# Nanobody variants against a molybdopterin synthase sulfur carrier subunit

The target was the molybdopterin synthase sulfur carrier subunit from Thermoproteaceae.

Target sequence: MPRVKLAGVLVALAGGRDEVVLEGATVKEILSALSSISPKLYKRVVGEDGRPRADIYIAVNDVDIRLLSGLNTPVKKDDVVLLLAYIHPG

Starting nanobody, numbered sequentially along the chain: QLQLVESGGGLVQAGGSMRLSCAASGFTFILSMGWHRQAPGKQRELVAKILGGEPTYDDSVKGRFTISRDNTKNTVYLQMNSLKVEDTAVYYCAATVMEYGPINAYWGQGTQVTVSS

Predicted structure:
Amino acid sequence: MPRVKLAGVLVALAGGRDEVVLEGATVKEILSALSSISPKLYKRVVGEDGRPRADIYIAVNDVDIRLLSGLNTPVKKDDVVLLLAYIHPG
Amino acid sequence: QLQLVESGGGLVQAGGSMRLSCAASGFTFILSMGWHRQAPGKQRELVAKILGGEPTYDDSVKGRFTISRDNTKNTVYLQMNSLKVEDTAVYYCAATVMEYGPINAYWGQGTQVTVSS
């Protein structure tokens, strides 16, 4: 199962864990599985429209998924998915 | 006009050095800038990026390549030392930006780097 790394405020919403293992063959499926860790974590990452919130950075093996296939980006068993919430400056 | 423009590529002998530049224009807030490369017949792969001031490197270039960013010019640089024939590729600049609203990402046009033995 792929490793999902969490950064920033997302770690607190995961009970202090900065890494979890989730089932999913795409980024979209990985994000859906976040609710199994914490409903609060899921809602911080995924908006009411089912899309990632505007301030969420998502990478697979250090490549921004917007440079790949977005939510349809394949995720393999040994891949690392990074989720990070940016706090707006100012 | 939102643009990423790479420069600095060309021909260099193995063991040599080269510096790539990528200037971003028309963007208001850039979260990350970086370099990817695509060798003939291969998929585009990450070389290095800066995200939140922290550099990340592919293992194949650690210790030889250095990425840096000048935020006042929205320009990222890739210093490539101890170049090998296997570093030959088209190098693409990439940026992740936050304009009013959601995060978006953009590619540059690419610059050829050729390392001769």

All structures and outcomes described here were predicted, and none was measured.

## Round 1: Gly101 to Val

Mutating Gly101 to Val in the binder's CDR3 put the variant behind the starting design in the prediction. The glycine had only grazed target Ala54, and with valine the nanobody could not be placed reliably. The loop may depend on glycine's small size or backbone freedom.

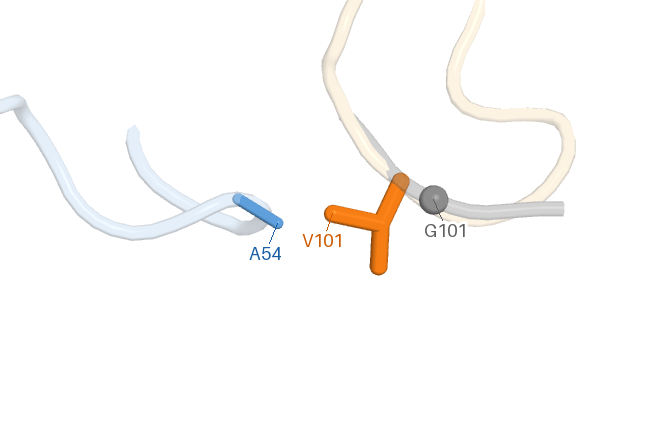
Gly101 to Val beside target Ala54, with the old residue in gray, the new side chain in orange and the target in blue. Dashes in these pictures mark polar contacts in a single prediction; the text goes by what most predictions agree on, which may be fewer bonds.

## Round 2: Gly101 to Leu

Gly101 to Leu also came out behind the starting design. The marginal contact with target Ala54 again gave way to an uncertain binding mode. Because leucine branches further from the backbone than valine, β-branching alone was unlikely to be the difficulty.

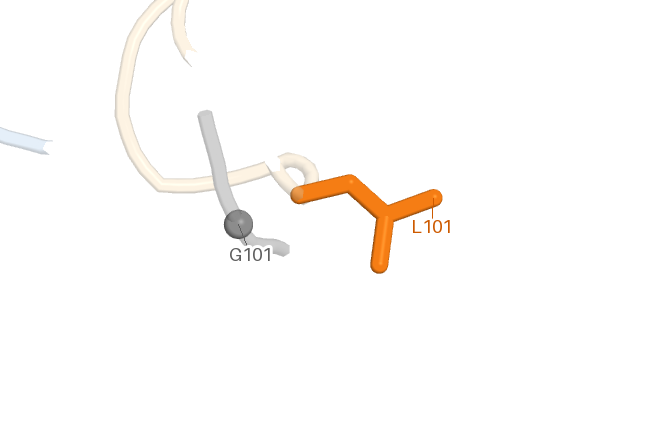
Gly101 to Leu, with no target residue near enough to be drawn.

## Round 3: Leu31 to Trp

With Leu31 to Trp in CDR1, the nanobody was expected to be a weaker binder. Leucine had rested against target Tyr86, whereas the variant yielded no dependable complex. The indole ring may have been too large for that space.

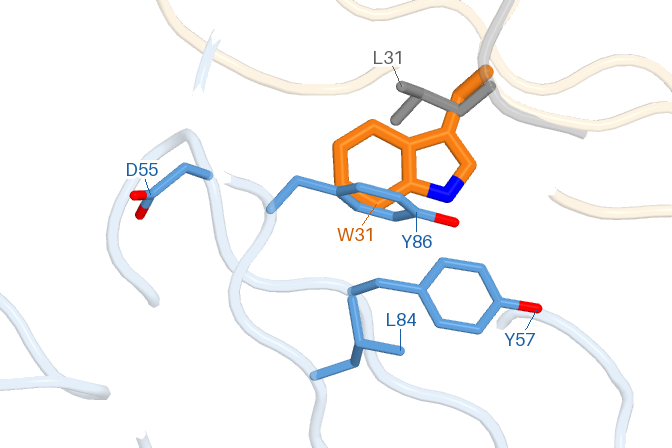
Leu31 to Trp, overlaid on the earlier pose, with target Asp55, Tyr57, Leu84 and Tyr86.

## Round 4: Thr96 to Glu

The modelled interface deteriorated on mutating Thr96 to Glu in CDR3. Threonine had lain against target Tyr57 and hydrogen-bonded to target Asp64. The variant's placement was uncertain, plausibly because a longer, negatively charged side chain would face that aspartate.

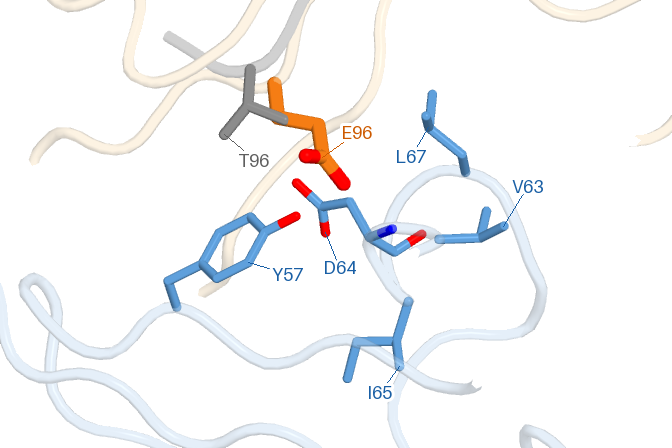
Thr96 to Glu, overlaid on the earlier pose, with target Tyr57, Val63, Asp64 and Leu67.

## Round 5: Leu51 to Ile

Leu51 to Ile, in CDR2, fell behind in the prediction. Leucine had contacted target Tyr57, but its isomer gave no convincing arrangement of the two chains. As both are similarly hydrophobic, side-chain shape probably mattered.

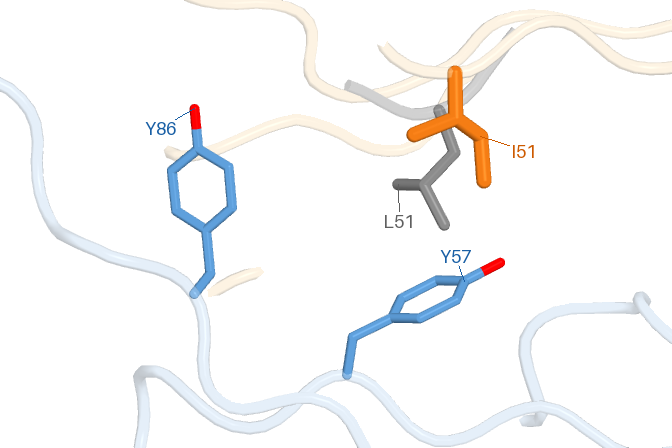
Leu51 to Ile near target Tyr57 and Tyr86.

## Round 6: Gly101 to Trp

Changing Gly101 to Trp was expected to weaken binding. No well-defined interface replaced the one in which glycine brushed target Ala54. Together with valine and leucine, this suggested that the position accommodates hydrophobic bulk poorly.

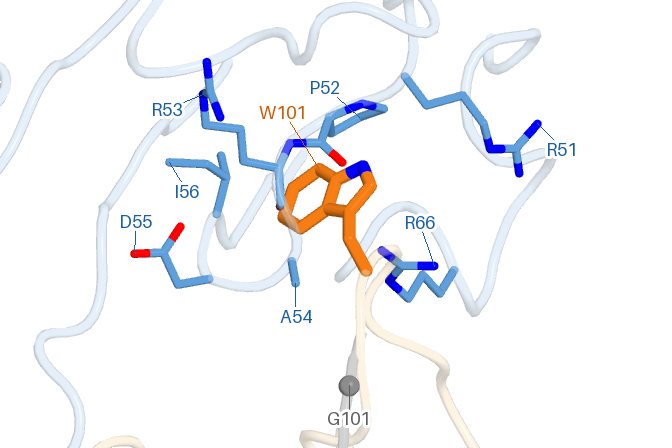
Gly101 to Trp, overlaid on the earlier pose, with target Arg51 through Ile56 and Arg66.

## Round 7: Gly52 to Leu

Gly52 to Leu, in CDR2, came out far ahead in the prediction. Glycine had made no persistent contact, whereas leucine packed against target Leu84 and Tyr86, probably burying nonpolar surface that had been left uncovered. In CDR3, binder Thr96 gained packing against target Asp64, and binder Ile103 against target Ile56. This variant replaced the start as the working design.

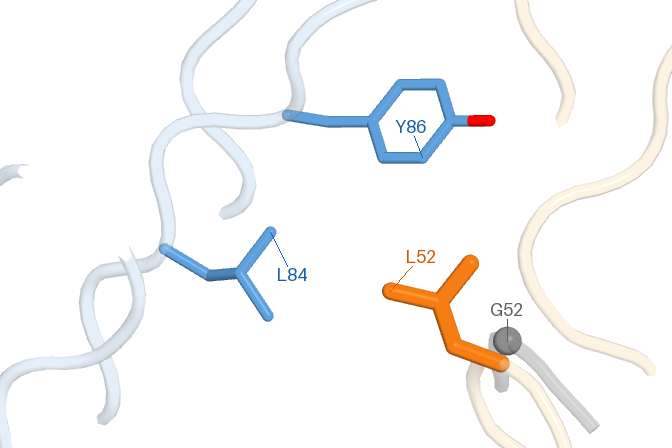
Gly52 to Leu with target Leu84 and Tyr86.

## Round 8: Phe29 to Val, Met98 to His and Pro102 to Leu

Combining Phe29 to Val in CDR1 with Met98 to His and Pro102 to Leu in CDR3 left the variant behind the working design. Packing of position 29 on target Tyr86, and of position 102 on target Ala54, dwindled to glancing contact. His98 retained target Tyr86 and His88 but lost Asp55. Binder Ile103 gained contact with target Ala54, apparently too little to compensate, although no single mutation could be blamed.

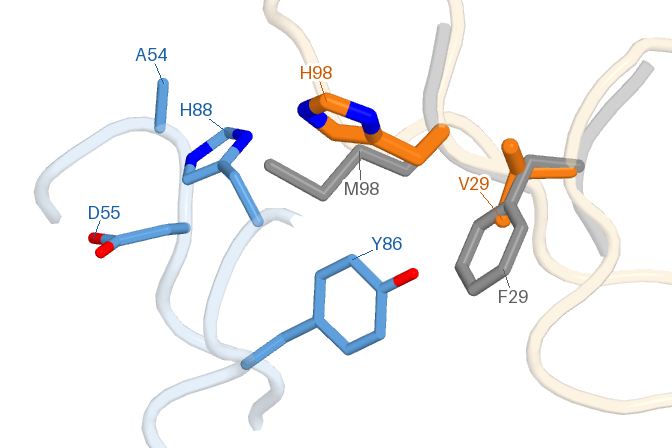
Met98 to His and Phe29 to Val with target Ala54, Asp55, Tyr86 and His88.

## Round 9: Ala94 to Trp

Ala94 to Trp, at the base of CDR3, was expected to give a much weaker binder. Alanine had only just reached target Leu67, and tryptophan left the complex poorly defined. A light contact, it seemed, did not imply room for a large ring.

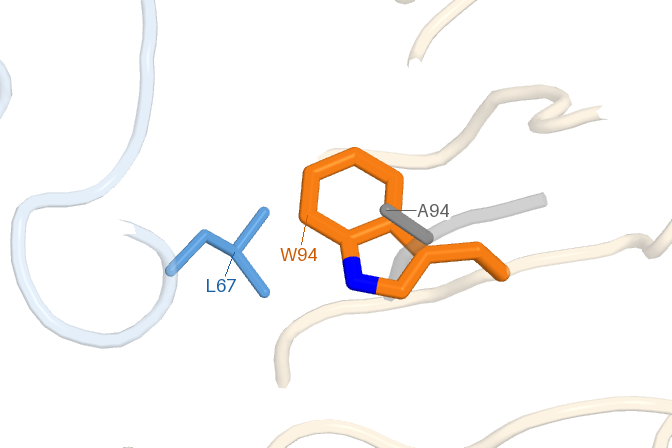
Ala94 to Trp beside target Leu67.

## Round 10: Phe29 to Tyr, Leu52 to Trp and Ile103 to Tyr

The modelled interface deteriorated sharply with Phe29 to Tyr, Leu52 to Trp and Ile103 to Tyr, one mutation in each CDR. Phe29 and Leu52 had both met target Tyr86, while Ile103 had nestled among target Asp55, Ile56, Tyr57 and Arg66. The variant had no reliable placement. Crowding was a plausible cause, since all three side chains grew, but their effects could not be separated.

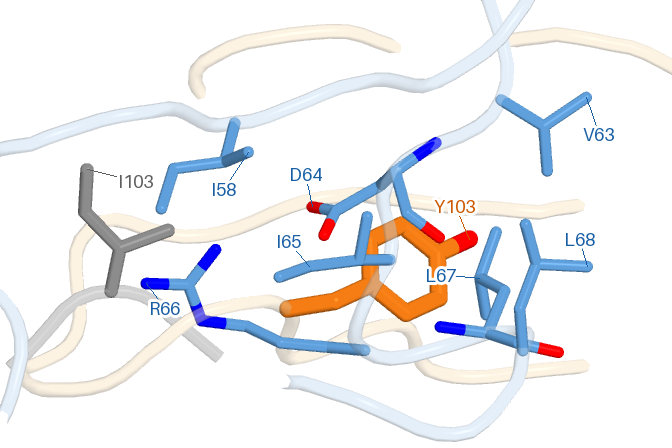
Ile103 to Tyr, overlaid on the earlier pose, with target Ile58 and Val63 through Leu68.

## Round 11: Phe29 to Asp

With Phe29 to Asp in CDR1, the nanobody was expected to be a stronger binder. Phenylalanine had simply leaned on target Tyr86; aspartate packed against and hydrogen-bonded to both Tyr86 and His88 of the target. A carboxylate can accept hydrogen bonds from phenol and imidazole groups, which probably explained the gain. Asp29 joined Leu52 in the working design.

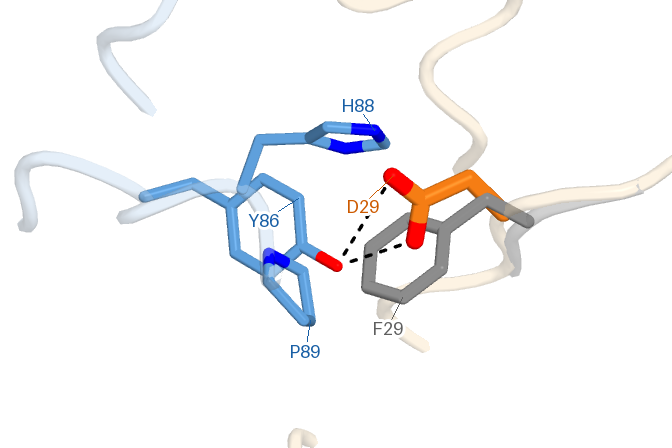
Phe29 to Asp with target Tyr86, His88 and Pro89.

## Round 12: Asp29 to Tyr, Thr96 to Gln and Tyr106 to Ala

Asp29 to Tyr, together with Thr96 to Gln and Tyr106 to Ala in CDR3, came out far behind in the prediction. No trustworthy complex emerged. Binder Tyr106 had scarcely touched target Leu67, but Asp29 had hydrogen-bonded to target Tyr86 and His88, and Thr96 to target Asp64. Disturbing both polar sites at once may have been costly.

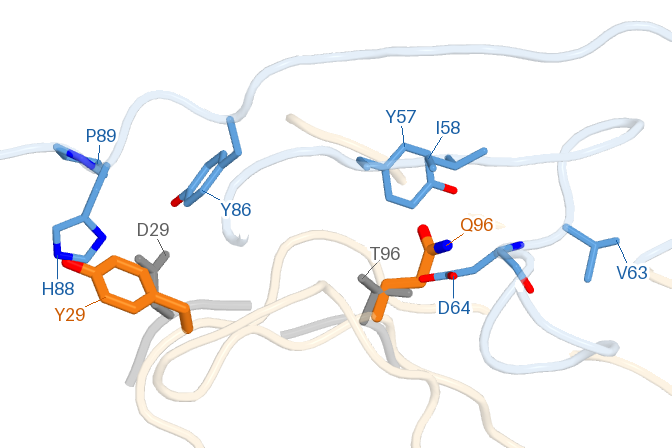
Asp29 to Tyr and Thr96 to Gln, overlaid on the earlier pose, with target Tyr57, Asp64, Tyr86 and His88.

## Round 13: Leu51 to Ile

Leu51 to Ile, now made alongside Leu52 and Asp29, was expected to weaken binding greatly. Leucine's packing on target Tyr57 again gave way to an unresolved binding mode. A loss in both backgrounds supported the inference that isoleucine's β-branched shape suited this site poorly.

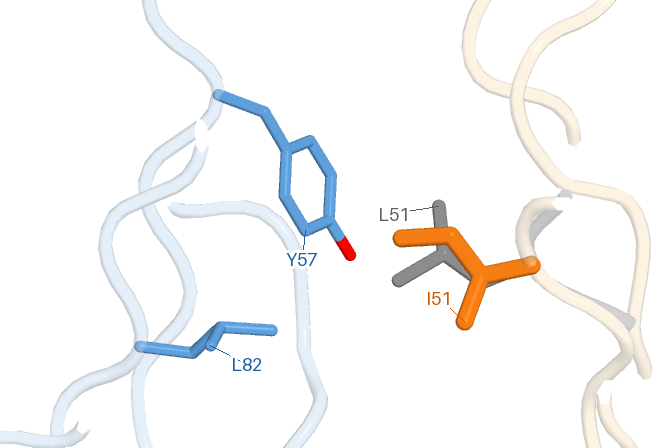
Leu51 to Ile with target Tyr57 and Leu82.

## Round 14: Leu31 to Phe, Lys49 to Arg and Met98 to His

Leu31 to Phe, Lys49 to Arg and Met98 to His together made the modelled interface much poorer. Phe31 still met target Tyr57 and Tyr86. In CDR2, Arg49 preserved lysine's hydrogen bonds to target Tyr57 and the Asp62 backbone, as well as the salt bridge to Asp62, and framework Leu46 gained contact with target Val63. The visible loss was at position 98, where methionine had packed on target Asp55 and Tyr86 but histidine merely skimmed Ala54 and Tyr86. His98 had also featured in round 8, yet was never tested alone.

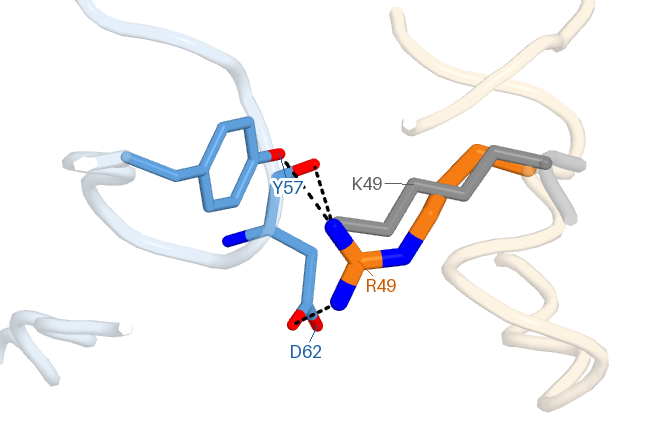
Lys49 to Arg with target Tyr57 and Asp62.

## Round 15: Asp29 to Tyr

On its own, Asp29 to Tyr came out behind the working design. Tyrosine kept a hydrogen bond and packing with target Tyr86 and reached target Pro89, but gave up target His88. Binder Thr96 also lost its packing on target Asp64. The short carboxylate appeared better suited to bridging the two target rings.

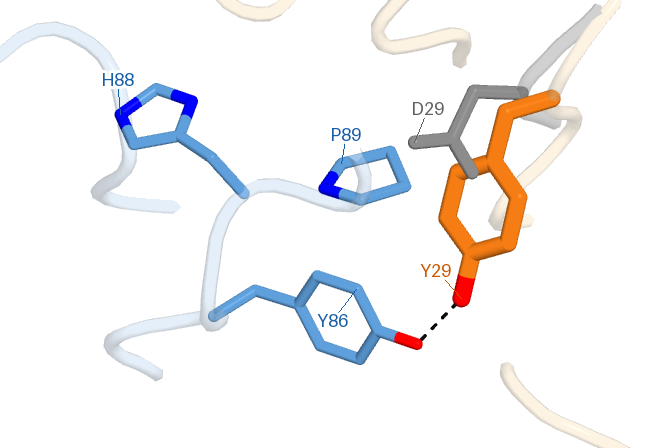
Asp29 to Tyr with target Tyr86, His88 and Pro89.

## Round 16: Leu31 to Ile, Glu54 to Ser and Ile103 to Leu

The prediction was essentially level after Leu31 to Ile, Glu54 to Ser and Ile103 to Leu. Ile31 retained target Tyr57 and Tyr86, and binder position 54, in CDR2, made no lasting contact in either form. Leu103 reproduced isoleucine's packing and its backbone hydrogen bonds to target Ala54 and Arg66. The mutations seemed tolerated together but were not carried forward from this round.

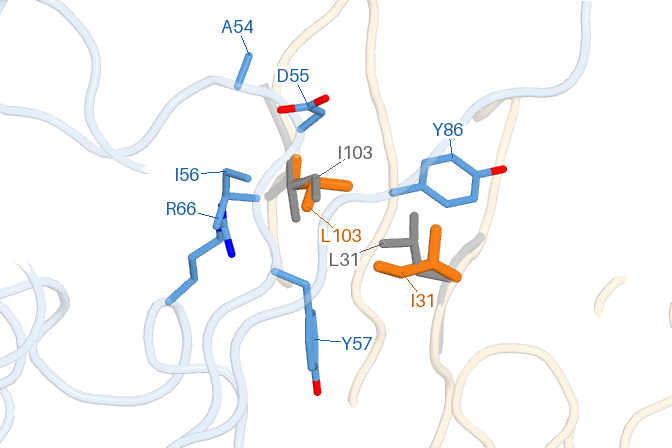
Ile103 to Leu and Leu31 to Ile with target Ala54 through Tyr57, Arg66 and Tyr86.

## Round 17: Ala105 to Lys

Mutating Ala105 to Lys in CDR3 was expected to produce a far weaker binder. Alanine had sat against target Arg66 and Leu67, and the lysine variant could not be positioned with confidence. Both its length and a positive charge near the arginine may have contributed.

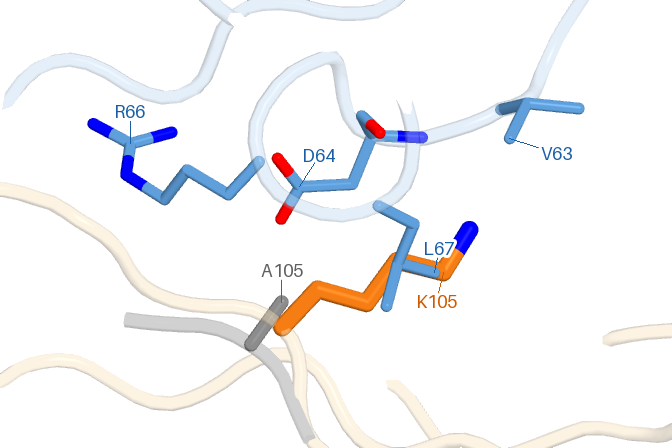
Ala105 to Lys, overlaid on the earlier pose, with target Val63, Asp64, Arg66 and Leu67.

## Round 18: Thr96 to Ala

The modelled interface deteriorated severely with Thr96 to Ala. Lacking a hydroxyl, alanine lost the hydrogen bond to target Asp64 and made only faint contact with that residue and target Tyr57. Binder Ala105 also ceased to pack on target Arg66. Read alongside the glutamate variant, this suggested a need for a compact, uncharged hydrogen-bond donor.

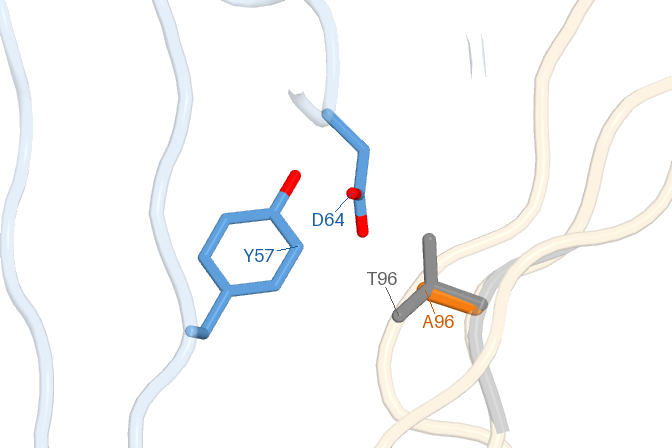
Thr96 to Ala with target Tyr57 and Asp64.

## Round 19: Met98 to Phe, Pro102 to Ser and Ile103 to Leu

The modelled interface improved with Met98 to Phe, Pro102 to Ser and Ile103 to Leu, all in CDR3. Phe98 kept target Asp55 and Tyr86 and added His88, while Leu103 preserved isoleucine's contacts and added target Tyr86. Ser102 touched target Ala54 more lightly than proline had, and binder Thr96 lost packing on target Asp64 but kept its hydrogen bond. Fuller packing around the target's rings may have outweighed these losses, though no mutation could be credited individually. All three entered the working design.

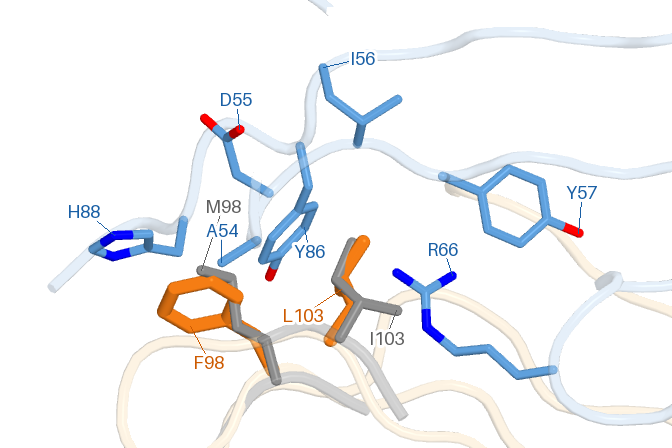
Ile103 to Leu and Met98 to Phe with target Ala54 through Tyr57, Arg66, Tyr86 and His88.

## The resulting design and what the predictions favored

The best design of the series carried Phe29 to Asp, Gly52 to Leu, Met98 to Phe, Pro102 to Ser and Ile103 to Leu. It came out far ahead of the start, with a confidently modelled interface.

Final sequence: QLQLVESGGGLVQAGGSMRLSCAASGFTDILSMGWHRQAPGKQRELVAKILLGEPTYDDSVKGRFTISRDNTKNTVYLQMNSLKVEDTAVYYCAATVFEYGSLNAYWGQGTQVTVSS

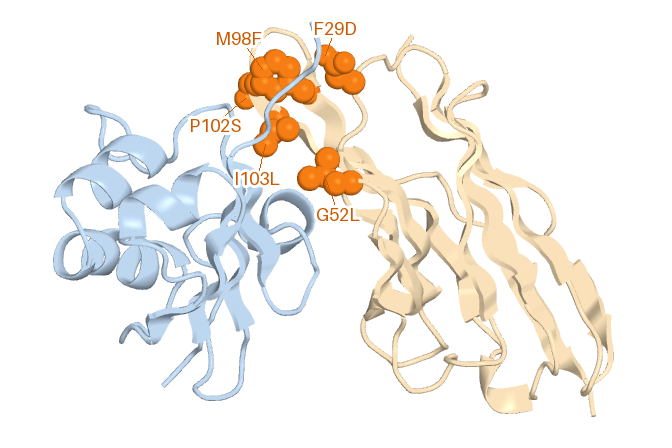
The whole final complex, with the target in pale blue, the binder in pale orange and side chains differing from the start as orange spheres.

The predictions favored hydrophobic coverage of target Tyr57, Leu84 and Tyr86, shared among binder leucines 31, 51, 52 and 103. Leu52 gave the clearest gain. Isoleucine appeared acceptable at 31 and 103, but not at 51. Phenylalanine at 98, supported only in combination, extended the coverage to target His88. Binder Ala105 and framework Trp107 met target Leu67, and framework His36 met target Val63.

Among polar interactions, the favored models paired binder Lys49 with target Asp62 and Tyr57, binder Thr96 with target Asp64, and the backbone of binder residue 103 with target Ala54 and Arg66. Aspartate was preferred at binder position 29, although its contacts were not among those defining the final interface.

The predictions argued against larger hydrophobic residues in place of binder Gly101, tryptophan at 31 or 94, lysine at 105 and every tested replacement of Thr96, and less conclusively against histidine at 98. Overall, they favored adding nonpolar contact near target Leu84 and Tyr86 while keeping binder positions 94, 101 and 105 small and the polar pairings intact.